Student: The target is a carrier domain-containing protein from Streptomyces: MGTVSKQELAKRVKSVVVDALDLDMEASALADDMSLYSSTLKMDSMTLLHLLVTFEGEFDIEIDDEIVMNANLDTVHSLVNLVWGVVSTRDAEPVPVAARDGLEG

The starting nanobody, numbered sequentially, is: QVQLVESGGGLVQPGGSLRLSCAASGSISSFRLVGWYRQAPGEQRESVASMLRSGLAMYADSVKGRFTISRDNAKNTVALQMNSLKPEDTAVYYCHAVERLGNTVDEYWGQGTQVTVSS

Predicted starting complex, target first:
């Protein structure tokens, strides 16, 4: 399915973050610029690995280990971008590219 | 239902070495990641080392250069080689695995093996 918008995917990513980290907050309250290392999220390498595997299951994707090890993940937005990049590559099909043309380059 | 069983713990002098082993009841090639945690009395469980499916490893700062995680697909085991052991490494060590089969993601924990570093 190559029609999922980045906006809709971002909502799902935030919901997974709240649920996987067992946070007492609404997913909509995760600001894009919120630091993963903030007192709210307290991301460490093991938690990040677990979260990325959870995204793999949720979105039915495979995140290459080298992407994981080399990613400069620092904000909620960076998680969204990583997942979007993998999902959009998987969903690339011979369909009109209007949705891609509307995105920042 | 994967079972993880740790072994290899024991008593060792400071500066010594131990090798922990974790046997899995299923194929370890299905594990998305494997790792080792430890917990000392009165402390929270902390991550020690993890290994991704590709073999890439990550370590806690407190053990870098002293501990090495590895796996042996033929024996269905994950190991933690612990060198230059210090009294602060004293803890129960737990094997940990995350398995992904399609859309299913499951976590597994062993029962733990005691490591004591003392003269």
């Amino acid at each position: 399915m190559g029609t999922v918008s980045k906006q809709e995917l971002a909502k799902r990513v935030k919901s997974v973050v709240v649920d996987a980290l067992d946070l007492d907050m609404e997913a909509s309250a995760l600001a894009d610029d919120m630091s993963l290392y903030s007192s709210t999220l307290k991301m460490d390498s093991m938690t990040l690995l677990h979260l990325l595997v959870t995204f793999e299951g949720e979105f039915d994707i495979e995140i290459d280990d080298e992407i994981v090890m080399n990613a400069n993940l620092d904000t909620v937005h960076s998680l969204v971008n990583l997942v979007w990049g993998v999902v959009s590559t998987r969903d690339a099909e011979p369909v009109p590219v209007a949705a891609r043309d509307g995105l920042e380059g | 239902q994967v079972q993880l069983v740790e072994s290899g713990g024991g008593l060792v002098q400071p500066g010594g070495s131990l090798r922990l082993s974790c046997a899995a009841s299923g194929s370890i090639s299905s594990f998305r990641l494997v790792g080792w945690y430890r917990q000392a009395p009165g402390e929270q469980r902390e991550s020690v080392a993890s290994m991704l499916r590709s073999g890439l490893a990550m370590y806690a700062d407190s053990v870098k250069g002293r501990f090495t995680i590895s796996r042996d697909n033929a024996k269905n085991t994950v190991a933690l080689q612990m060198n230059s052991l210090k009294p602060e490494d004293t803890a129960v060590y737990y094997c940990h695995a995350v398995e992904r089969l399609g859309n299913t993601v499951d976590e597994y924990w062993g029962q733990g093996t005691q490591v004591t570093v003392s003269s």

Tutor: Every structure and binding effect here is computed rather than measured.

Student: The first trial makes R100K and N103H in the binder's CDR3. R100 salt-bridges target E56 and D60 and hydrogen-bonds to target backbone; N103 touches D60. What is the predicted binding consequence?

Tutor: None. K100 keeps only contact with E56, while H103 gains a hydrogen bond to target G57's backbone, perhaps compensating. The starting design remains the current lead.

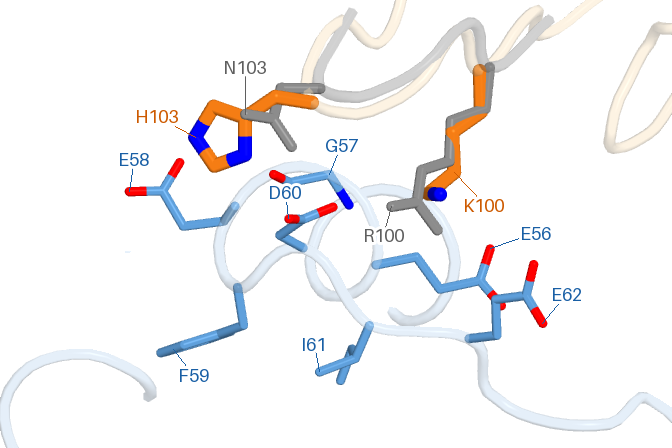
R100K and N103H near target E56, G57 and D60, with old side chains gray, new ones orange and target residues blue. Dashes in these pictures mark polar contacts in a single prediction; only those that persist from model to model count as bonds in the text.

Student: R53P, R100N and E107L replace binder residues touching target E62, E56/D60 and H50, respectively. Is this variant predicted to bind less or more avidly?

Tutor: Far less avidly, with no reliable pose. Losing two arginines facing acidic residues may be responsible.

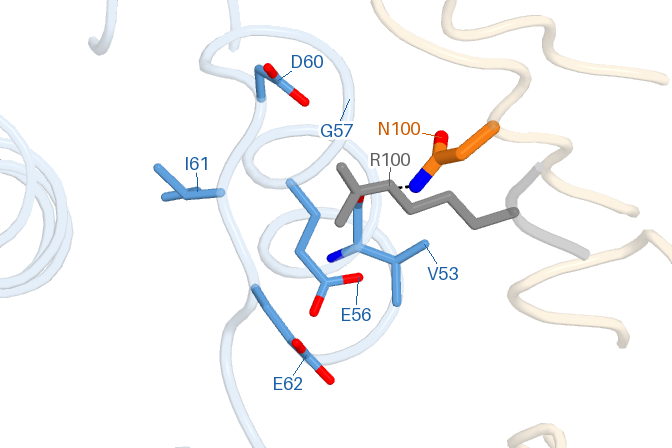
R100N near target E56 and D60.

Student: Binder L33, S50 and R53 meet target L49, M46 and E62. Is combining L33R, S50N and R53L harmful or helpful?

Tutor: Very harmful, the prediction suggests, and no dependable pose emerges. A charge beside hydrophobic L49 could be one problem.

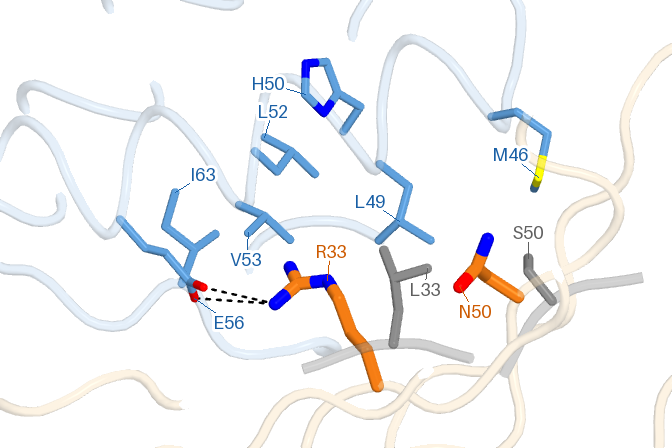
L33R and S50N near target M46 and L49.

Student: In CDR2, S54 hydrogen-bonds to target D65, and M58 touches target L49 and M69. Is predicted binding lower or higher after S54G, M58E and R100K?

Tutor: Higher, so all three carry forward. G54 grazes D65, E58 meets target S45 and L49, K100 touches target E56, and binder L56 gains target V68. Glycine may let CDR2 settle better, though no edit is isolated.

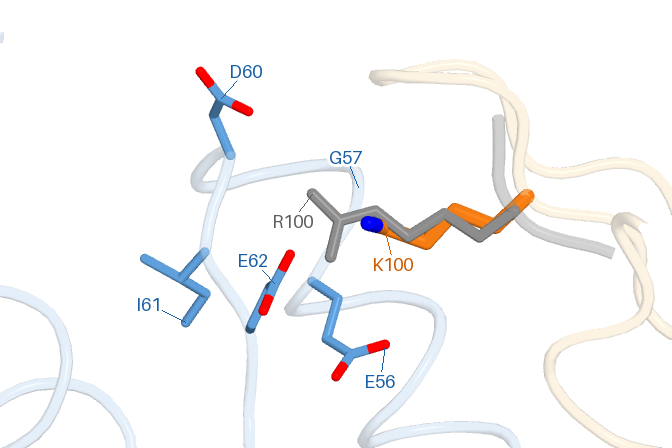
R100K near target E56 and D60.

Student: Binder L52 rests against target L49 and D65, which G54 grazes. How does L52N with G54L stack up against the current lead?

Tutor: Far behind in predicted binding, without a trustworthy pose. Asparagine probably sacrifices hydrophobic contact, while leucine may crowd the loop.

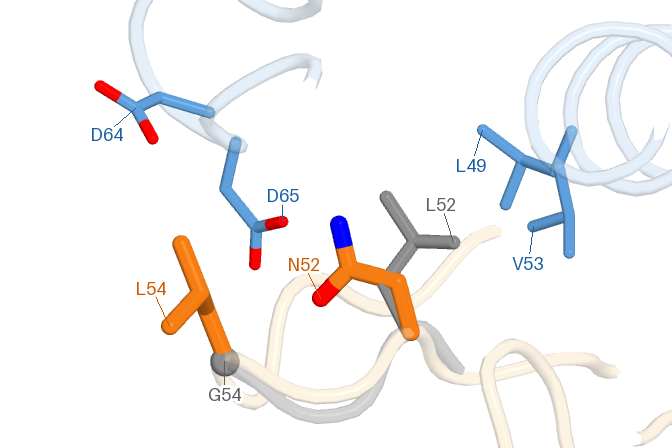
L52N and G54L laid onto the earlier pose, near target L49 and D65.

Student: Binder Y59 brushes target S45 and M46, while K100 and N103 touch target E56 and D60. Do Y59W, K100R and N103L compromise binding?

Tutor: Yes, severely, in the prediction. W59 and L103 keep similar contacts, and R100 even adds backbone hydrogen bonds and a D60 salt bridge. The contacts don't explain the loss.

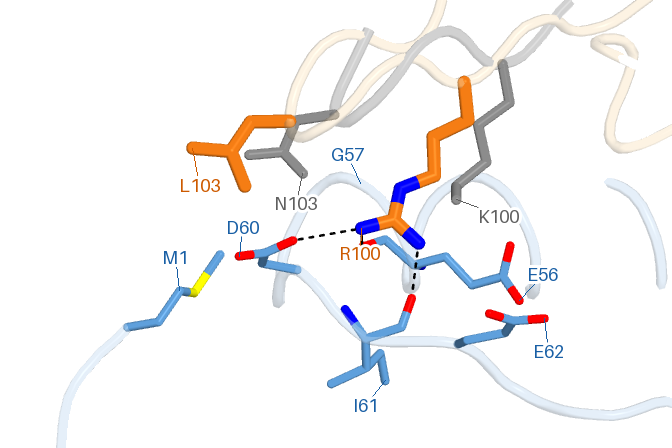
K100R and N103L near target E56, D60 and I61.

Student: Next come L56F and Y59I. Binder L56 lies against target D65, V68 and M69, and Y59 skims S45 and M46. What is the predicted consequence?

Tutor: Decline. The pose shifts, and neither new residue holds a steady contact. Phenylalanine may not fit the space leucine fills.

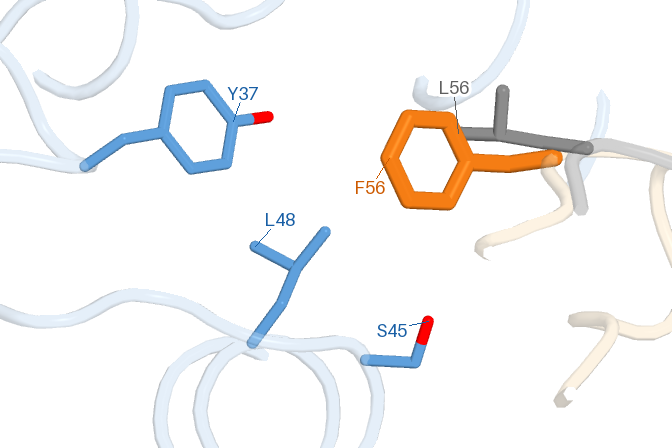
L56F near target Y37, S45 and L48, with the old binder laid onto the new pose.

Student: T104I changes a CDR3 residue with no steady target contact. Should this variant bind less or more avidly?

Tutor: More avidly, by prediction, and it becomes the current lead. I104 has no lasting contact either, so the contacts offer no explanation; an effect on loop shape is possible.

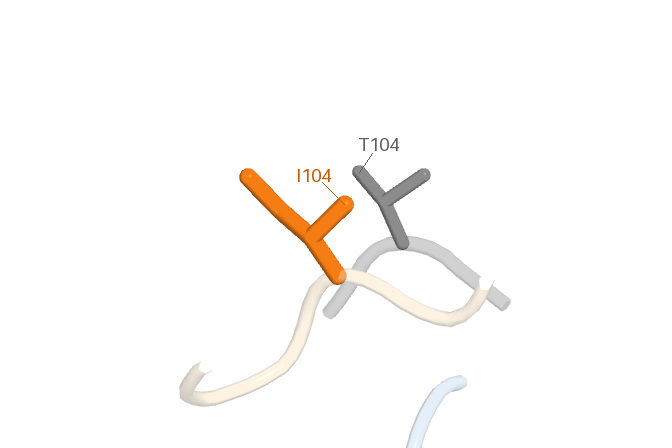
T104I, with no target residue close enough to draw.

Student: In CDR3, E99 lacks a steady partner, N103 touches target D60, and E107 grazes target H50. Is combining E99L, N103G and E107D harmful or helpful?

Tutor: Helpful, as modelled, and all three stay. L99 remains without a partner, G103 brushes target G57, and D107 hydrogen-bonds to H50. Binder G55 also gains a backbone bond to target D65. The shorter acid may suit H50 better, but the credit can't be divided.

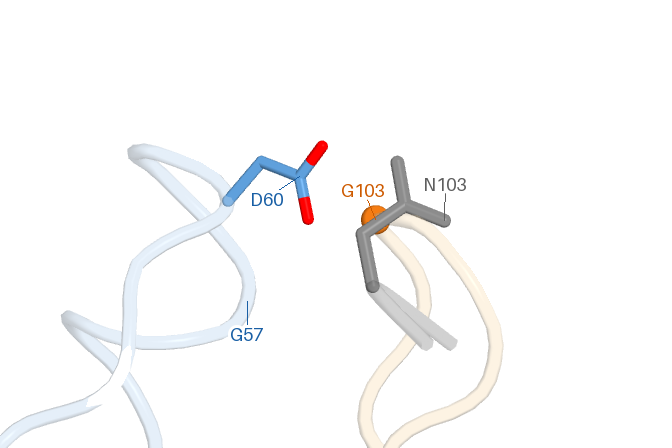
N103G near target G57 and D60.

Student: Binder R53 salt-bridges target E62, while G102 holds no steady contact. Is expected binding lower or higher after R53H and G102N?

Tutor: Higher, making this the current lead. H53 lightly touches target I63, D64 and D65, and N102 has no stable partner. The salt bridge seems dispensable, though these contacts don't explain the gain.

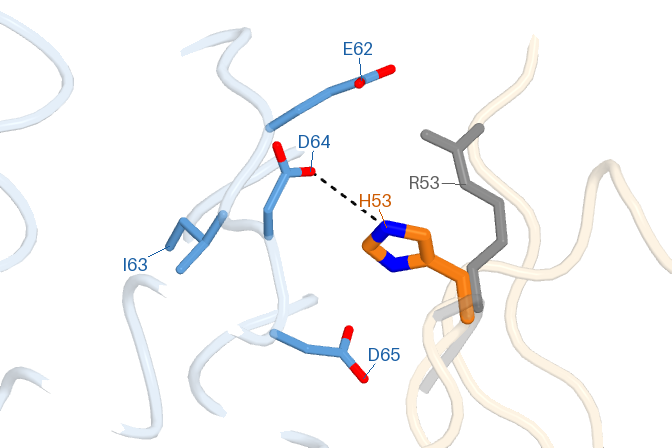
R53H near target E62, I63, D64 and D65.

Student: In CDR1, R32 salt-bridges target E56, and L33 touches target L49 and H50. Binder G54's backbone now bonds to target D65. How do R32Q, L33V and G54I stack up?

Tutor: Far behind the current lead in the prediction, with no credible pose. Lost charge, reduced packing or a crowded CDR2 could each contribute.

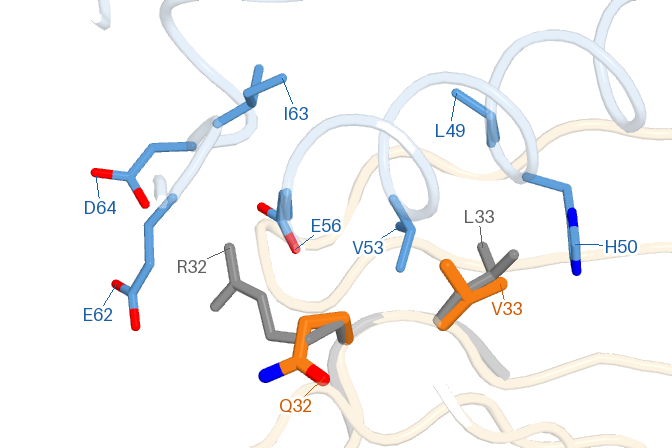
R32Q and L33V laid onto the earlier pose, near target L49, H50 and E56.

Student: R32K, L56I and V105I alter binder residues touching target E56, the D65/V68/M69 patch and G57, respectively. Do they compromise binding?

Tutor: Yes, the predicted loss is large, and the pose is uncertain. Charge and hydrophobicity are preserved, so side-chain shape probably matters somewhere among them.

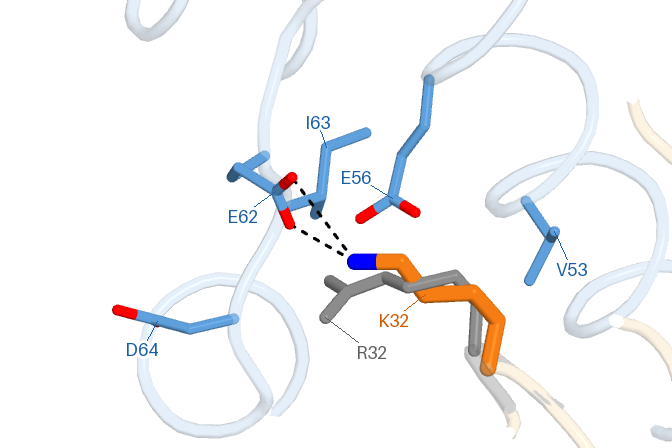
R32K near target V53, E56 and E62.

Student: Binder L33 and L52 both lean on target L49. What is the predicted consequence of L33P with L52S?

Tutor: A steep decline. The pose shifts, with P33 meeting target M46, L49 and V53, and S52 touching L49 and hydrogen-bonding to target D65. Binder R32 loses target V53 and E62. The new contacts apparently cannot replace the leucines' packing, and proline may distort CDR1.

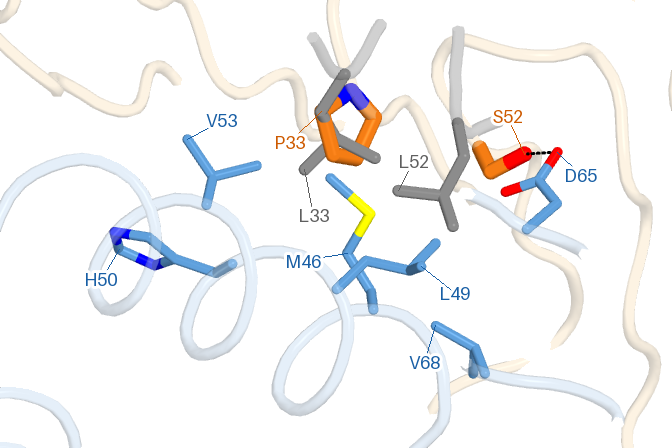
L33P and L52S near target L49, V53 and D65.

Student: Binder H53 skims target I63 through D65, and L56 covers D65, V68 and M69. With H53R and L56A, should the variant bind less or more avidly?

Tutor: Far less avidly, as computed. R53 grazes D65, A56 keeps only M69, and binder G55 loses its bond to D65. Alanine is probably too small for this patch.

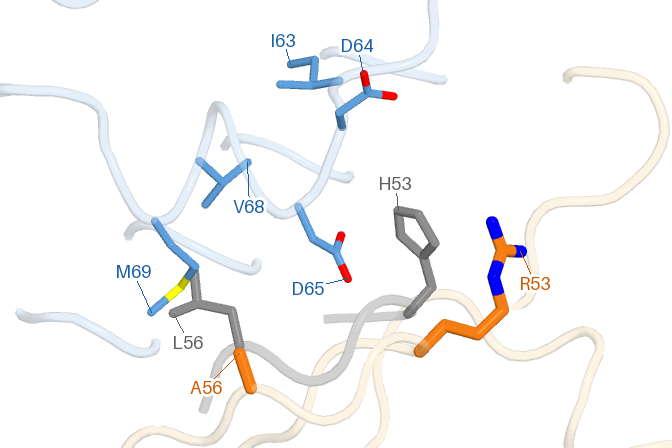
L56A and H53R near target D65, V68 and M69.

Student: Binder E58 hydrogen-bonds to target S45, Y59 brushes target S45 and M46, and H96 grazes target H50. Is combining E58M, Y59L and H96F harmful or helpful?

Tutor: Very harmful, by prediction. M58 keeps its packing but loses the hydrogen bond, L59 has no steady contact, and F96 meets M46 and H50. Extra hydrophobic contact seemingly cannot offset the losses.

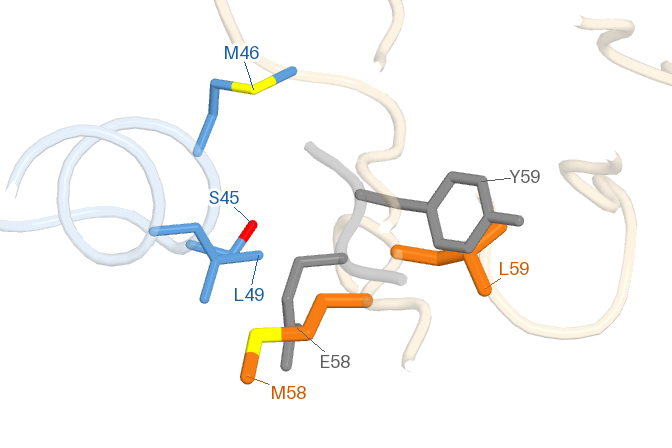
E58M and Y59L near target S45, M46 and L49.

Student: Binder G54 bonds through its backbone to target D65, and G103 skims target G57 and D60. Is predicted binding lower or higher after G54H and G103L?

Tutor: Much lower, with no convincing pose. Every trial placing a large residue at 54 behaves this way, suggesting crowding, although each includes other edits.

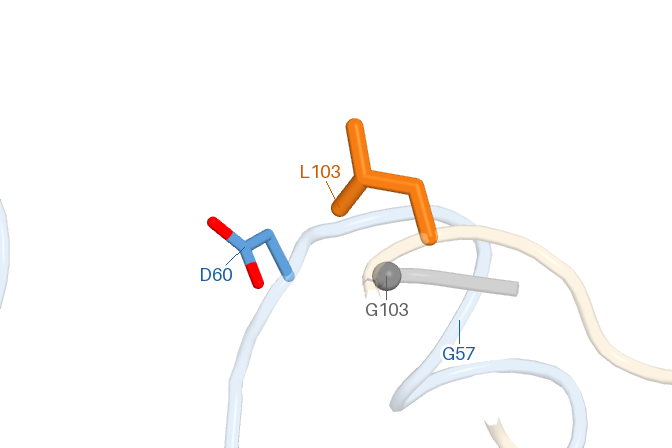
G103L near target G57 and D60.

Student: H53R, E58Q and G103R change binder residues touching target D65, S45 and G57/D60, respectively. How does this variant stack up?

Tutor: Far behind in predicted binding. R53 has no steady partner, Q58 keeps the S45 bond, and R103 gains a D60 salt bridge. Elsewhere, binder L52 and V98 lose target V68 and V53, which may outweigh that gain.

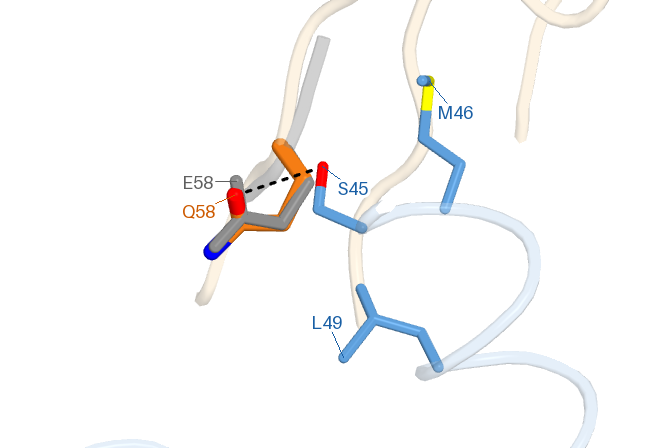
E58Q near target S45, M46 and L49.

Student: Does H53R alone, replacing the histidine that brushes target I63 through D65, compromise binding?

Tutor: Yes, it is predicted to. R53 regains the salt bridge to target E62, but binder K100 loses its packing against target E56. This isolates a preference for histidine, perhaps because it lets the other loops sit better.

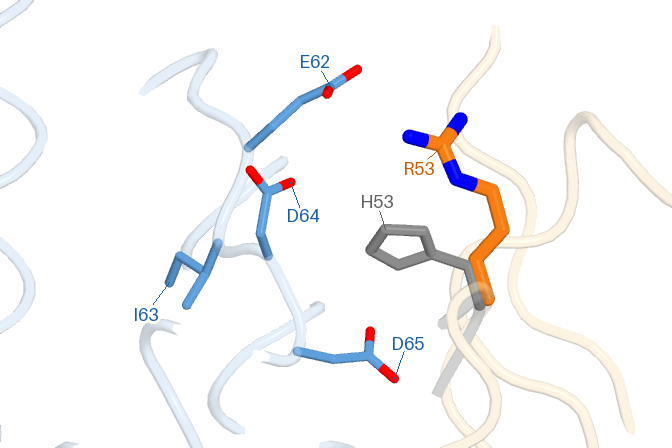
H53R near target E62, I63, D64 and D65.

Student: Which design is best overall?

Tutor: The current lead, predicted to bind far better than the start, carries R53H, S54G, M58E, E99L, R100K, G102N, N103G, T104I and E107D: QVQLVESGGGLVQPGGSLRLSCAASGSISSFRLVGWYRQAPGEQRESVASMLHGGLAEYADSVKGRFTISRDNAKNTVALQMNSLKPEDTAVYYCHAVLKLNGIVDDYWGQGTQVTVSS

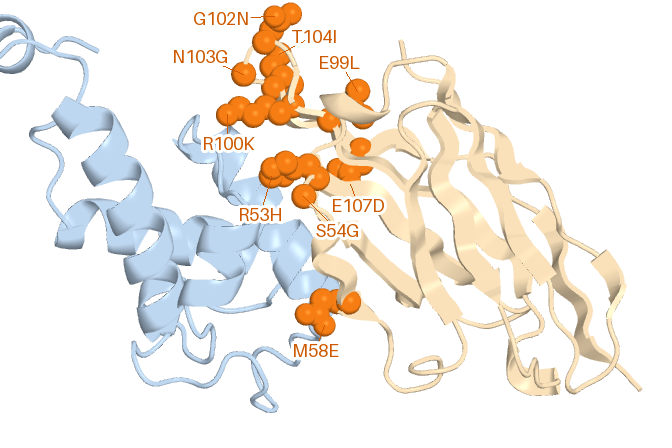
The final complex, with the target pale blue, the binder pale orange and changed side chains as orange spheres.

Student: What does this target want from a binder?

Tutor: The predictions favor leucines at binder positions 33, 52 and 56, covering the helical surface around target L49, V68 and M69. They favor positive R32 and K100 facing target E56 and D60, acidic E58 and D107 hydrogen-bonding to target S45 and H50, and glycines at 54 and 55 offering backbone to target D65.

Only histidine at 53 and isoleucine at 104 are supported by single edits; the rest is inferred from contacts and combined edits. The predictions discourage bulk at 54, leucine or arginine at 103, reshaping the interface leucines, and adding arginine merely to gain a salt bridge.